Designing a nanobody against an HTH domain-containing protein

Target, an HTH domain-containing protein from Bacillota: MTKKFFSEQQQAQLKLNPYVKTVSAKAITYTDEFKEFFIDEYDKGKYPSEIFLDAGFDIEALGPARIRRASNRWRTAYKEHGLTGLEDARKHTSGRPLERELSIEEKY

Starting nanobody, numbered sequentially along the chain: QVQLVESGGGLVQPGGRLRLSCAASGFVDSISLVQWYRQSPGTERELVAAIFYHLDRADYGDSVKGRFTISRDNAKTTVYLEMNSLKPEDTATYYCSANINSRLYWGRGTQVTVSS

Here is the predicted structure of the unmutated complex.
């Protein structure tokens, strides 16, 4: 199994984005403001990749898997707990399948 | 099809002022982010300023903080970079980029030369 890491140059560029809270070679975390922005735009019908692009992210550097995982996590947390479910407190999804993300696969 | 056009560059003395414009033409449904970059020959492109529409927030590179201001007009299709207290080190080609209709666009650039 291969892991994808951010290069030092990618980390430096990501740190400049106001929506980024932390970044390392292996991981990135986002501000609560971005998670709320994501949900608002998703509810308007935008694809996750478009939302990240609009926020100034290099979506090729993040990659489709990372974007898809963030999308699934935040949408699940929002559905279960509203905006408080988006807070960065290591919240745990209940493991309930979101399933039925039918059209999302077209864009990630 | 959308095009970005920069204008307002030129030759100016140290301590002088310039105002750059970045105008979008074509079909514009939404704009989410506009950035100004600059590049001198032999150097990497440097982020100068950005305006994040959702946050209504402007950010600046360290080398230009306090001297440059990014703003937008009421129609939201033109973004400005007000450059004050210009230094020879600000000499570069200035490019705008914009996320319009969820796609990234770049302008062709405008030259700014600061020389006595």
């Amino acid at each position: 199994m291969t892991k994808k890491f951010f290069s030092e140059q990618q980390q430096a560029q990501l740190k400049l984005n106001p929506y980024v809270k932390t970044v390392s070679a292996k991981a990135i975390t986002y501000t609560d403001e971005f998670k709320e922005f994501f949900i608002d735009e998703y509810d308007k019908g935008k694809y996750p990749s478009e939302i990240f692009l609009d926020a100034g992210f290099d979506i090729e550097a993040l990659g489709p898997a990372r974007i898809r995982r963030a999308s699934n996590r935040w949408r699940t947390a929002y559905k279960e707990h509203g905006l408080t479910g988006l807070e960065d407190a290591r919240k745990h999804t209940s493991g309930r399948p979101l399933e039925r993300e039918l059209s999302i696969e077209e864009k990630y | 099809q959308v095009q970005l056009v920069e204008s307002g560059g030129g030759l100016v003395q140290p301590g002088g002022r310039l105002r750059l414009s970045c105008a979008a033409s074509g079909f514009v449904d939404s704009i989410s982010l506009v950035q100004w970059y600059r590049q001198s020959p032999g150097t990497e492109r440097e982020l100068v300023a950005a305006i994040f529409y959702h946050l209504d927030r402007a950010d600046y590179g360290d080398s230009v903080k306090g001297r440059f201001t990014i703003s937008r007009d009421n129609a939201k299709t033109t973004v400005y970079l007000e450059m004050n207290s210009l230094k020879p080190e600000d000499t570069a080609t200035y490019y705008c980029s914009a996320n319009i209709n969820s796609r990234l666009y770049w302008g062709r650039g405008t030259q700014v030369t600061v020389s006595s």

All structures here are computed, as is every judgment that a mutation helps, harms or preserves binding; nothing was measured.

Design 1. F52I changes a CDR2 residue of the binder that rests against P18, in a target loop. When it is applied, binding is predicted to weaken sharply. The variant has no reliable pose on the target. Aromatic rings stack well on proline, and the shorter, branched isoleucine may be unable to cover the same surface. The starting design remains the parent sequence.

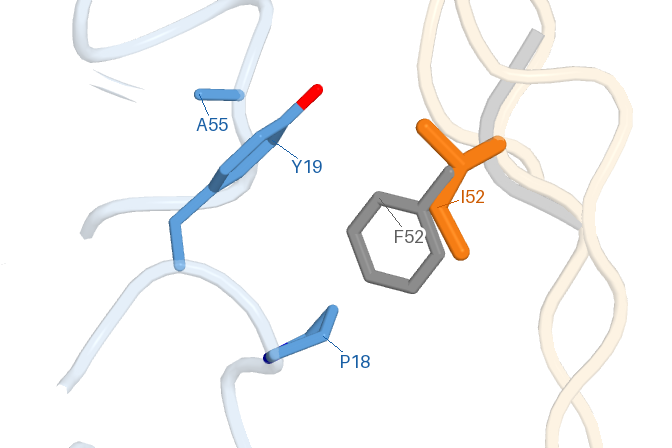
F52I laid onto the parent's pose near target P18, Y19 and A55, with the old side chain gray, the new one orange and target residues blue. The close-ups each come from a single predicted structure, whose polar contacts are dashed; the text follows the consensus of the predictions, so the two can differ.

Design 2. F52L exchanges the same ring over target P18 for leucine. The computed verdict is a much poorer binder. Again the complex cannot be modelled with confidence, which suggests that hydrophobicity alone is insufficient here.

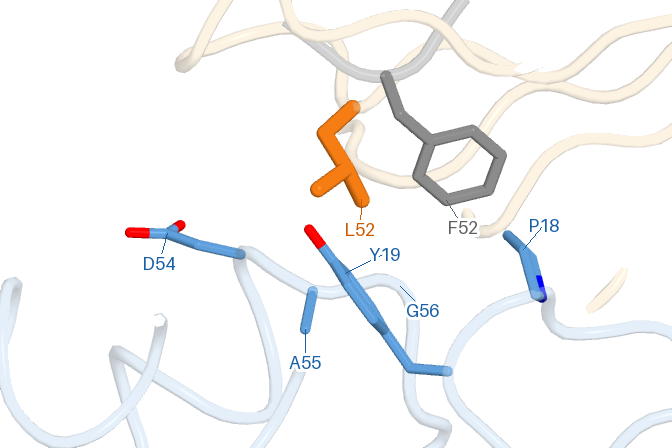
F52L with target P18, Y19, D54, A55 and G56.

Design 3. F52E puts an acid in place of the ring that meets target P18. Should it be adopted, the target is expected to be held far more weakly. No dependable pose emerges. Glutamate offers proline little nonpolar surface, and its charge may be costly to bury.

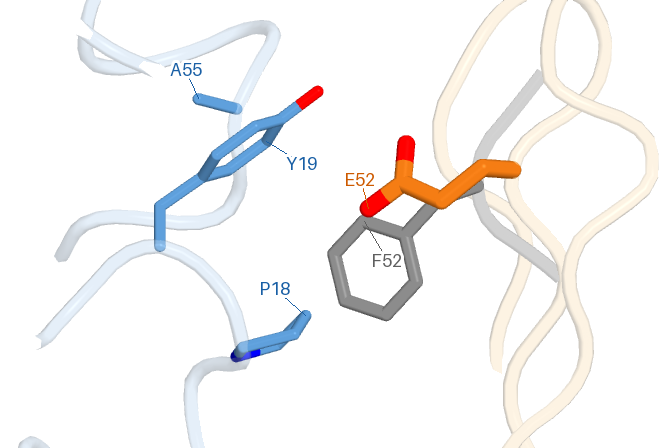
F52E laid onto the parent's pose near target P18, Y19 and A55.

Design 4. N99V alters a CDR3 asparagine that hydrogen-bonds to the backbone of L53, in a target helix. With this mutation, predicted binding strengthens greatly. V99 sits against target L53 and D54. Elsewhere, the backbone of binder R45 gains a hydrogen bond to target Q9, while binder S32 loses its bond to the backbone of target D54. A compact nonpolar group probably suits the neighboring leucine better than an amide does. This becomes the parent sequence.

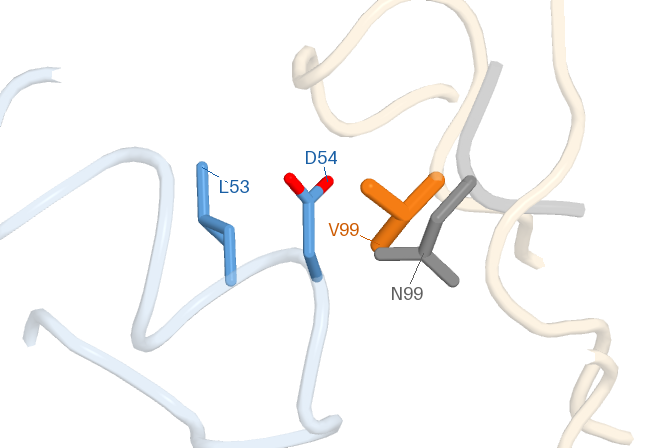
N99V with target L53 and D54.

Design 5. H54R and L55I change adjacent CDR2 residues: the histidine contacts target F37, and the leucine contacts target P18 and Y19. The predicted verdict is an improved binder. R54 keeps the F37 contact and adds a hydrogen bond to Y19, while I55 lies against P18 only. Binder V99 loses contact with target D54. Arginine's long stem and polar tip may let it serve both aromatic residues, but the pair's contributions cannot be separated here. Both mutations enter the parent sequence.

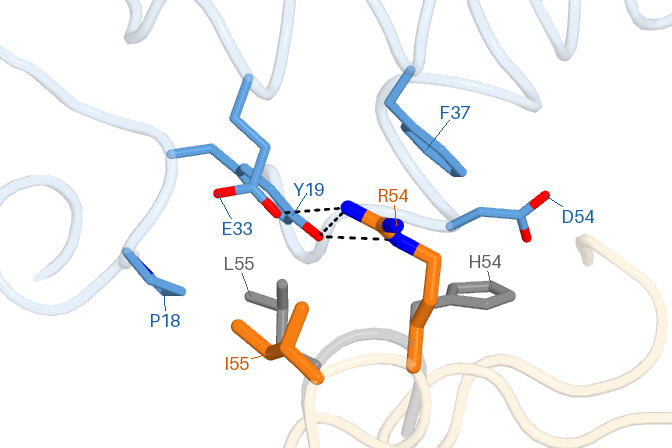
H54R and L55I with target P18, Y19, E33, F37 and D54.

Design 6. R54V replaces the binder arginine that bonds to target Y19 and leans on F37. Should it be adopted, the modelled hold on the target loosens. Valine only grazes those residues, apparently being too short, and its side chain cannot form a hydrogen bond. The parent sequence keeps R54.

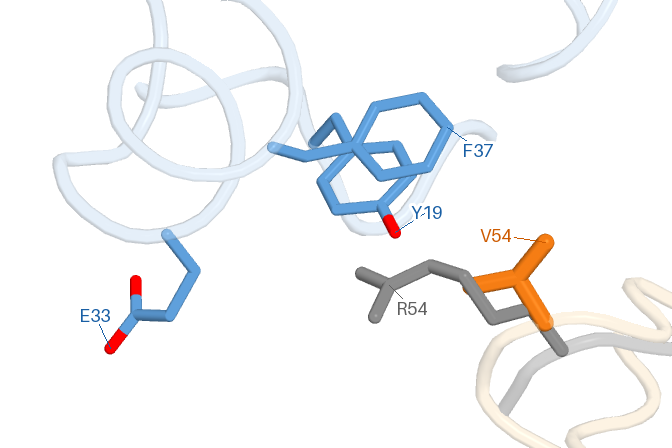
R54V with target Y19, E33 and F37.

Design 7. R103Q removes a charge from a CDR3 residue that only brushes target L53. When it is applied, predicted binding stays about the same. Glutamine makes equally little contact, so this position probably contributes little. The mutation is not carried forward.

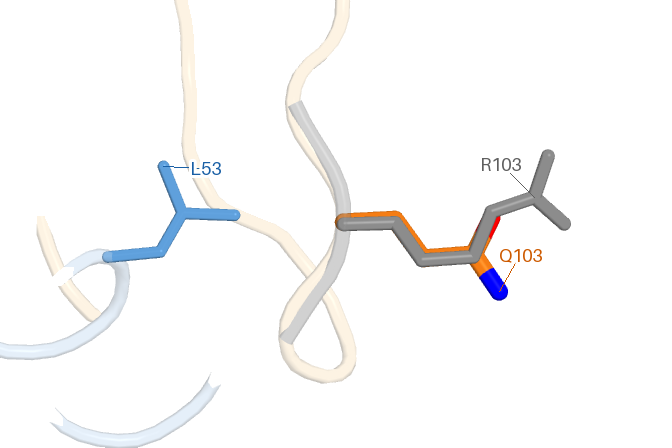
R103Q with target L53.

Design 8. S32R and F52L are made together. In the parent sequence, S32 of CDR1 nestles against target D54 and hydrogen-bonds to it, while F52 contacts target N17 and P18. The computed verdict is a severely impaired binder. There is no trustworthy pose. F52L was already damaging alone in design 2, so this says little about S32R.

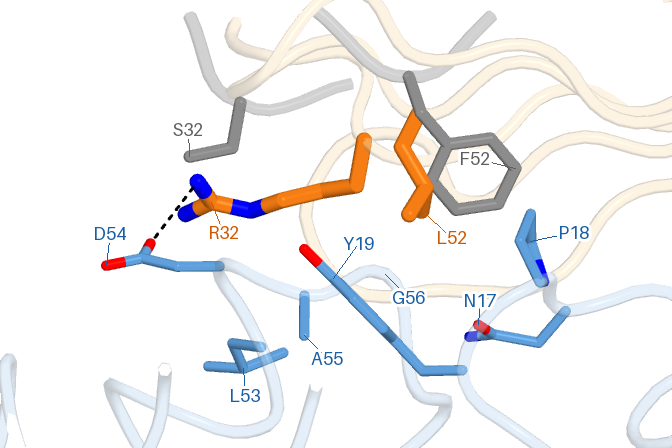
S32R and F52L with target N17, P18, Y19, L53, D54, A55 and G56.

Design 9. R54L substitutes leucine for the binder arginine that engages target Y19 and F37. Should it be adopted, a weaker grip is predicted. Leucine reaches F37 but makes no bond to Y19. Nonpolar contact alone therefore seems unable to match what arginine provides.

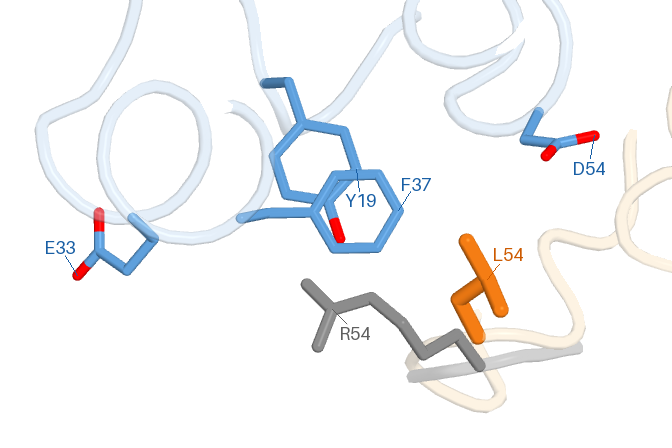
R54L with target Y19, E33, F37 and D54.

Design 10. L104Y enlarges a CDR3 leucine that lies against target L53. With this mutation, binding is expected to weaken greatly. The tyrosine hardly meets L53. Its larger, rigid ring may fit poorly beside the helix, although the lost contact alone does not clearly explain so large a drop. L104 stays.

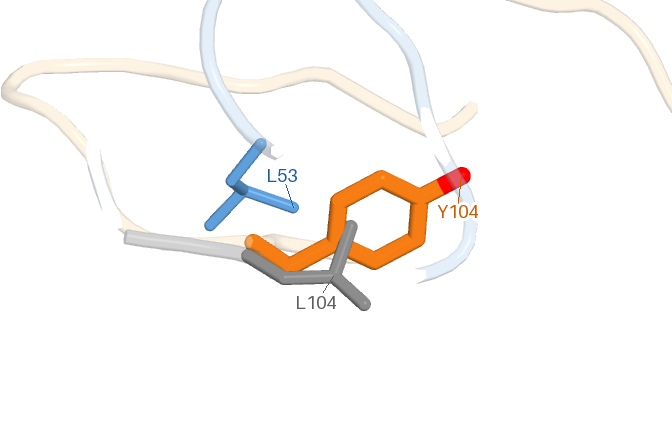
L104Y with target L53.

Design 11. S32T and F52R change the binder serine bonded to target D54 and the ring touching target N17 and P18. The predicted verdict is a roughly equivalent binder. Threonine retains a hydroxyl and preserves both the bond and the close contact with D54, while arginine lies along N17 and P18. Its length and flat guanidinium group may imitate the ring in a way the shorter replacements cannot, though neither mutation is tested alone. The parent sequence is unchanged.

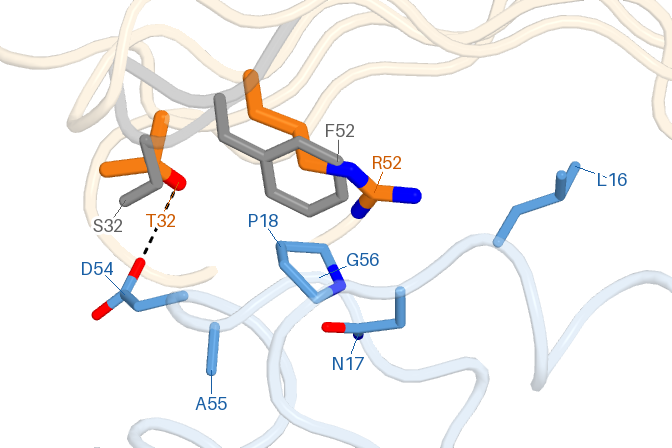
S32T and F52R with target L16, N17, P18, D54, A55 and G56.

Design 12. R54Y places an aromatic ring where the binder's arginine contacts target F37 and bonds to Y19. Should it be adopted, the target is predicted to be held more weakly. Tyrosine touches F37, and binder V99 regains contact with target D54, but the Y19 bond is gone. All three replacements for R54 lack that bond and fare worse, suggesting that it, or arginine's charge, matters.

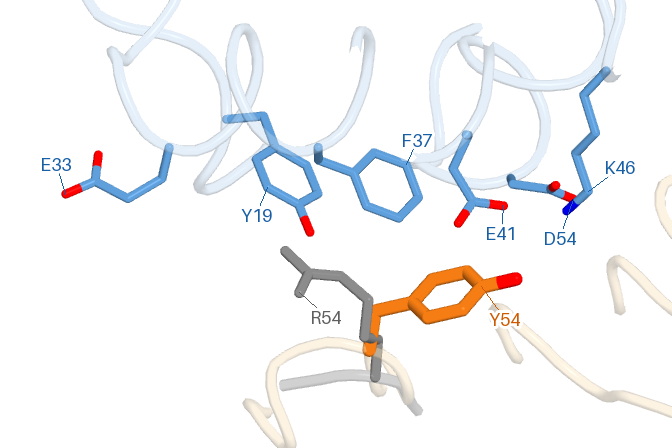
R54Y with target Y19, E33, F37, E41, K46 and D54.

Design 13. F52T puts a small polar residue in place of the binder ring against target N17 and P18. When it is applied, modelled binding falls steeply. The variant cannot be placed reliably, and threonine is probably too short to cover this loop.

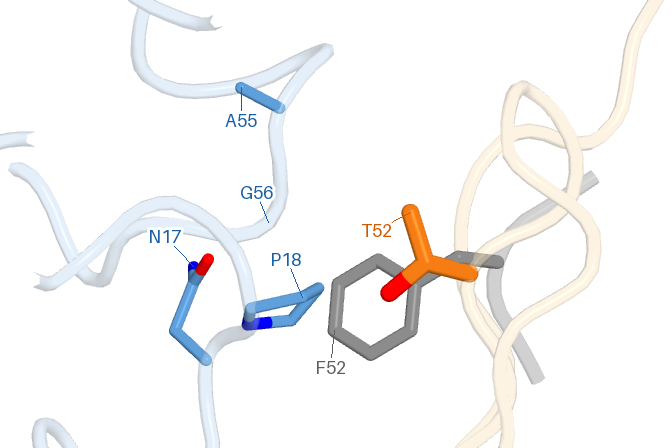
F52T with target N17, P18, A55 and G56.

Design 14. F52I is tried again, now in the parent sequence carrying N99V, H54R and L55I, where the ring meets target N17 and P18. The computed verdict is a far poorer binder. The pose is once more uncertain, so the gains elsewhere evidently do not compensate for isoleucine here.

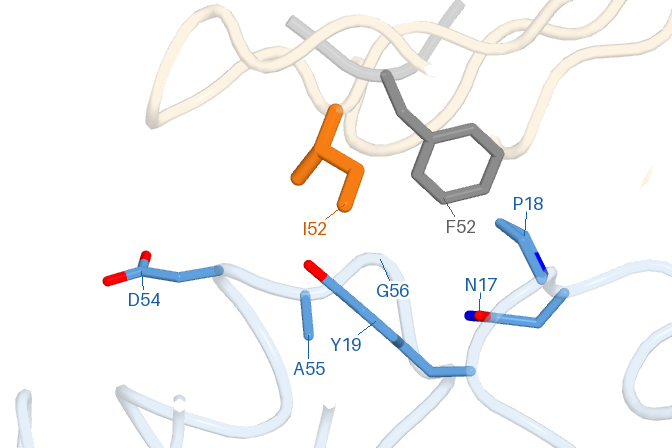
F52I with target N17, P18, Y19, D54, A55 and G56.

Design 15. L33N replaces a CDR1 leucine that rests on G56, in a target loop. Should it be adopted, the target is expected to be held more tightly. N33 hydrogen-bonds to the backbone of target L53 and D54. Binder Q35 gains a bond to the backbone of target G56, and binder F52 now touches G56 too, while binder L104 loses contact with L53. Where a helix ends, backbone carbonyls often lack partners, and asparagine's amide plausibly supplies one. L33N joins the parent sequence.

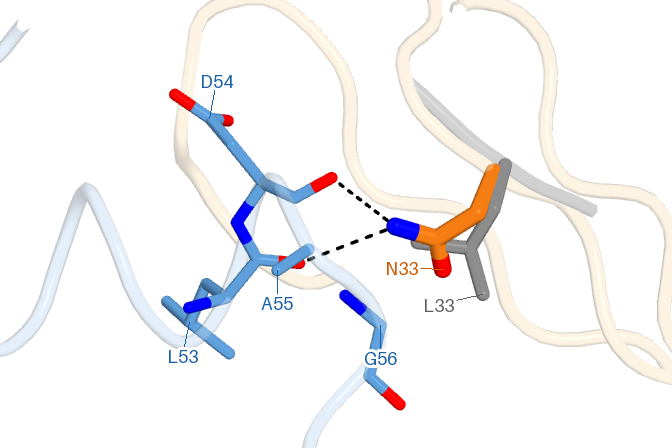
L33N with target L53, D54, A55 and G56.

Design 16. N33T and I55R change the binder asparagine bonded to the backbone of target L53 and D54, and the isoleucine that now touches both P18 and Y19 of the target. When they are applied, predicted binding weakens markedly. T33 rests on target G56 without the backbone bonds. R55 keeps the loop contacts and adds a salt bridge to target E33. The lost bonds are a plausible cause, but neither mutation is isolated, and the salt bridge does not rescue the pair. Neither is kept.

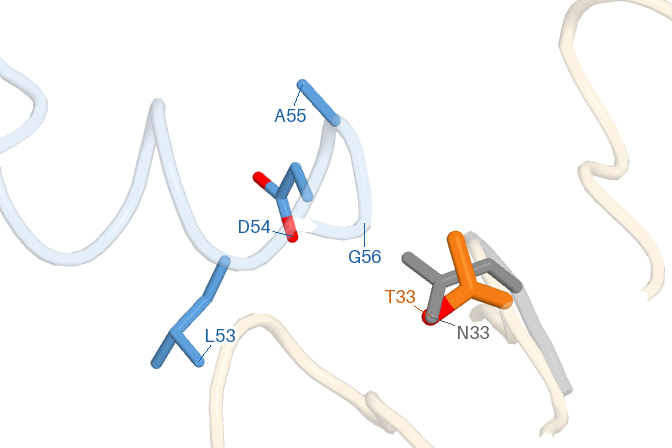
N33T with target L53, D54, A55 and G56.

Design 17. S102G removes a CDR3 side chain that hydrogen-bonds to target K46 and D54 and sits against E50. The predicted verdict is a greatly impaired binder. No convincing pose is found. Glycine lacks the hydroxyl that links those charged residues, and it may also make CDR3 too flexible.

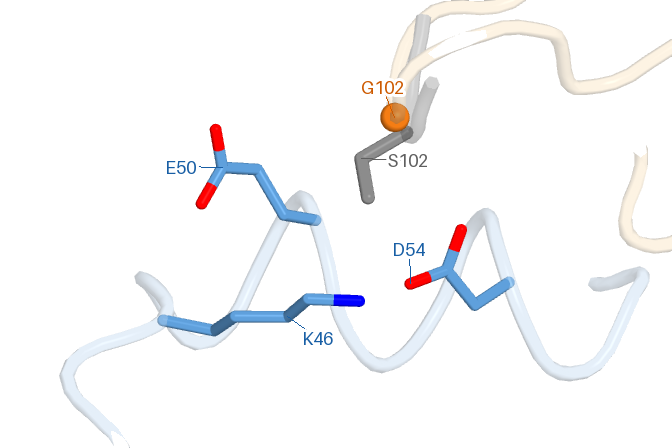
S102G laid onto the parent's pose near target K46, E50 and D54.

Design 18. S32R and V99I enlarge the binder serine bonded to target D54 and the valine against target L53. Should they be adopted, the computed hold on the target is far weaker. The complex has no reliable arrangement. Either larger side chain could crowd the helix, and the blame cannot be assigned to one.

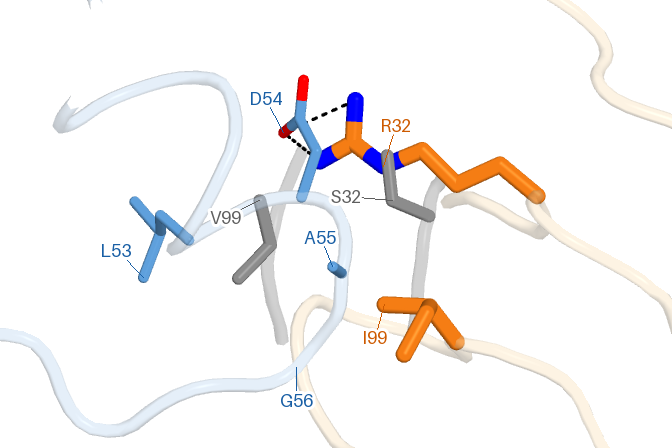
S32R and V99I with target L53, D54, A55 and G56.

The best overall is design 15, carrying L33N, H54R, L55I and N99V. It is predicted to bind far better than the start, and its interface is modelled with confidence.

Final sequence: QVQLVESGGGLVQPGGRLRLSCAASGFVDSISNVQWYRQSPGTERELVAAIFYRIDRADYGDSVKGRFTISRDNAKTTVYLEMNSLKPEDTATYYCSAVINSRLYWGRGTQVTVSS

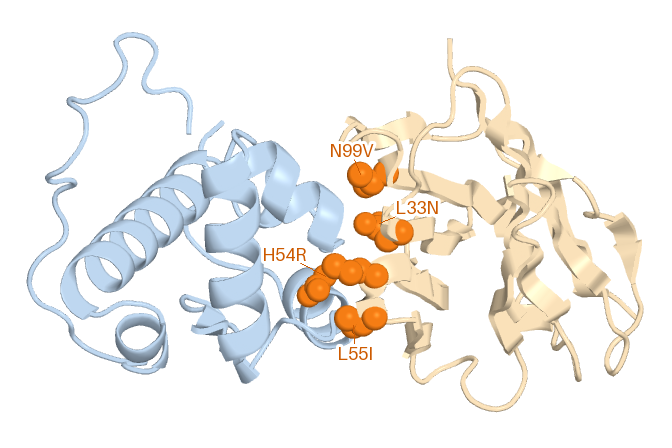
The final complex, with the target pale blue, the binder pale orange and the side chains that differ from the start as orange spheres.

Along the target helix bearing E50, L53 and D54, the predictions favor compact, well-matched side chains. These are valine at binder position 99 against L53, asparagine at 33 for the backbone of L53 and D54, serine or perhaps threonine at 32 for D54, and serine at 102 for K46 and D54. Binder Q35 adds a bond to the backbone of target G56.

At the target's N17–Y19 loop, the predictions favor a broad or long side chain at binder position 52: phenylalanine, or arginine as seen alongside S32T. Position 54 does best with arginine, which reaches target Y19 and F37, while binder I55 and R57 rest on P18. Framework residues E44, R45 and L47 contact the target helix bearing Q9, Q13 and L16, but their importance is untested.

The predictions argue against isoleucine, leucine, threonine or glutamate at binder position 52, valine, leucine or tyrosine at 54, glycine at 102 and tyrosine at 104. They also disfavor the pairs N33T with I55R and S32R with V99I.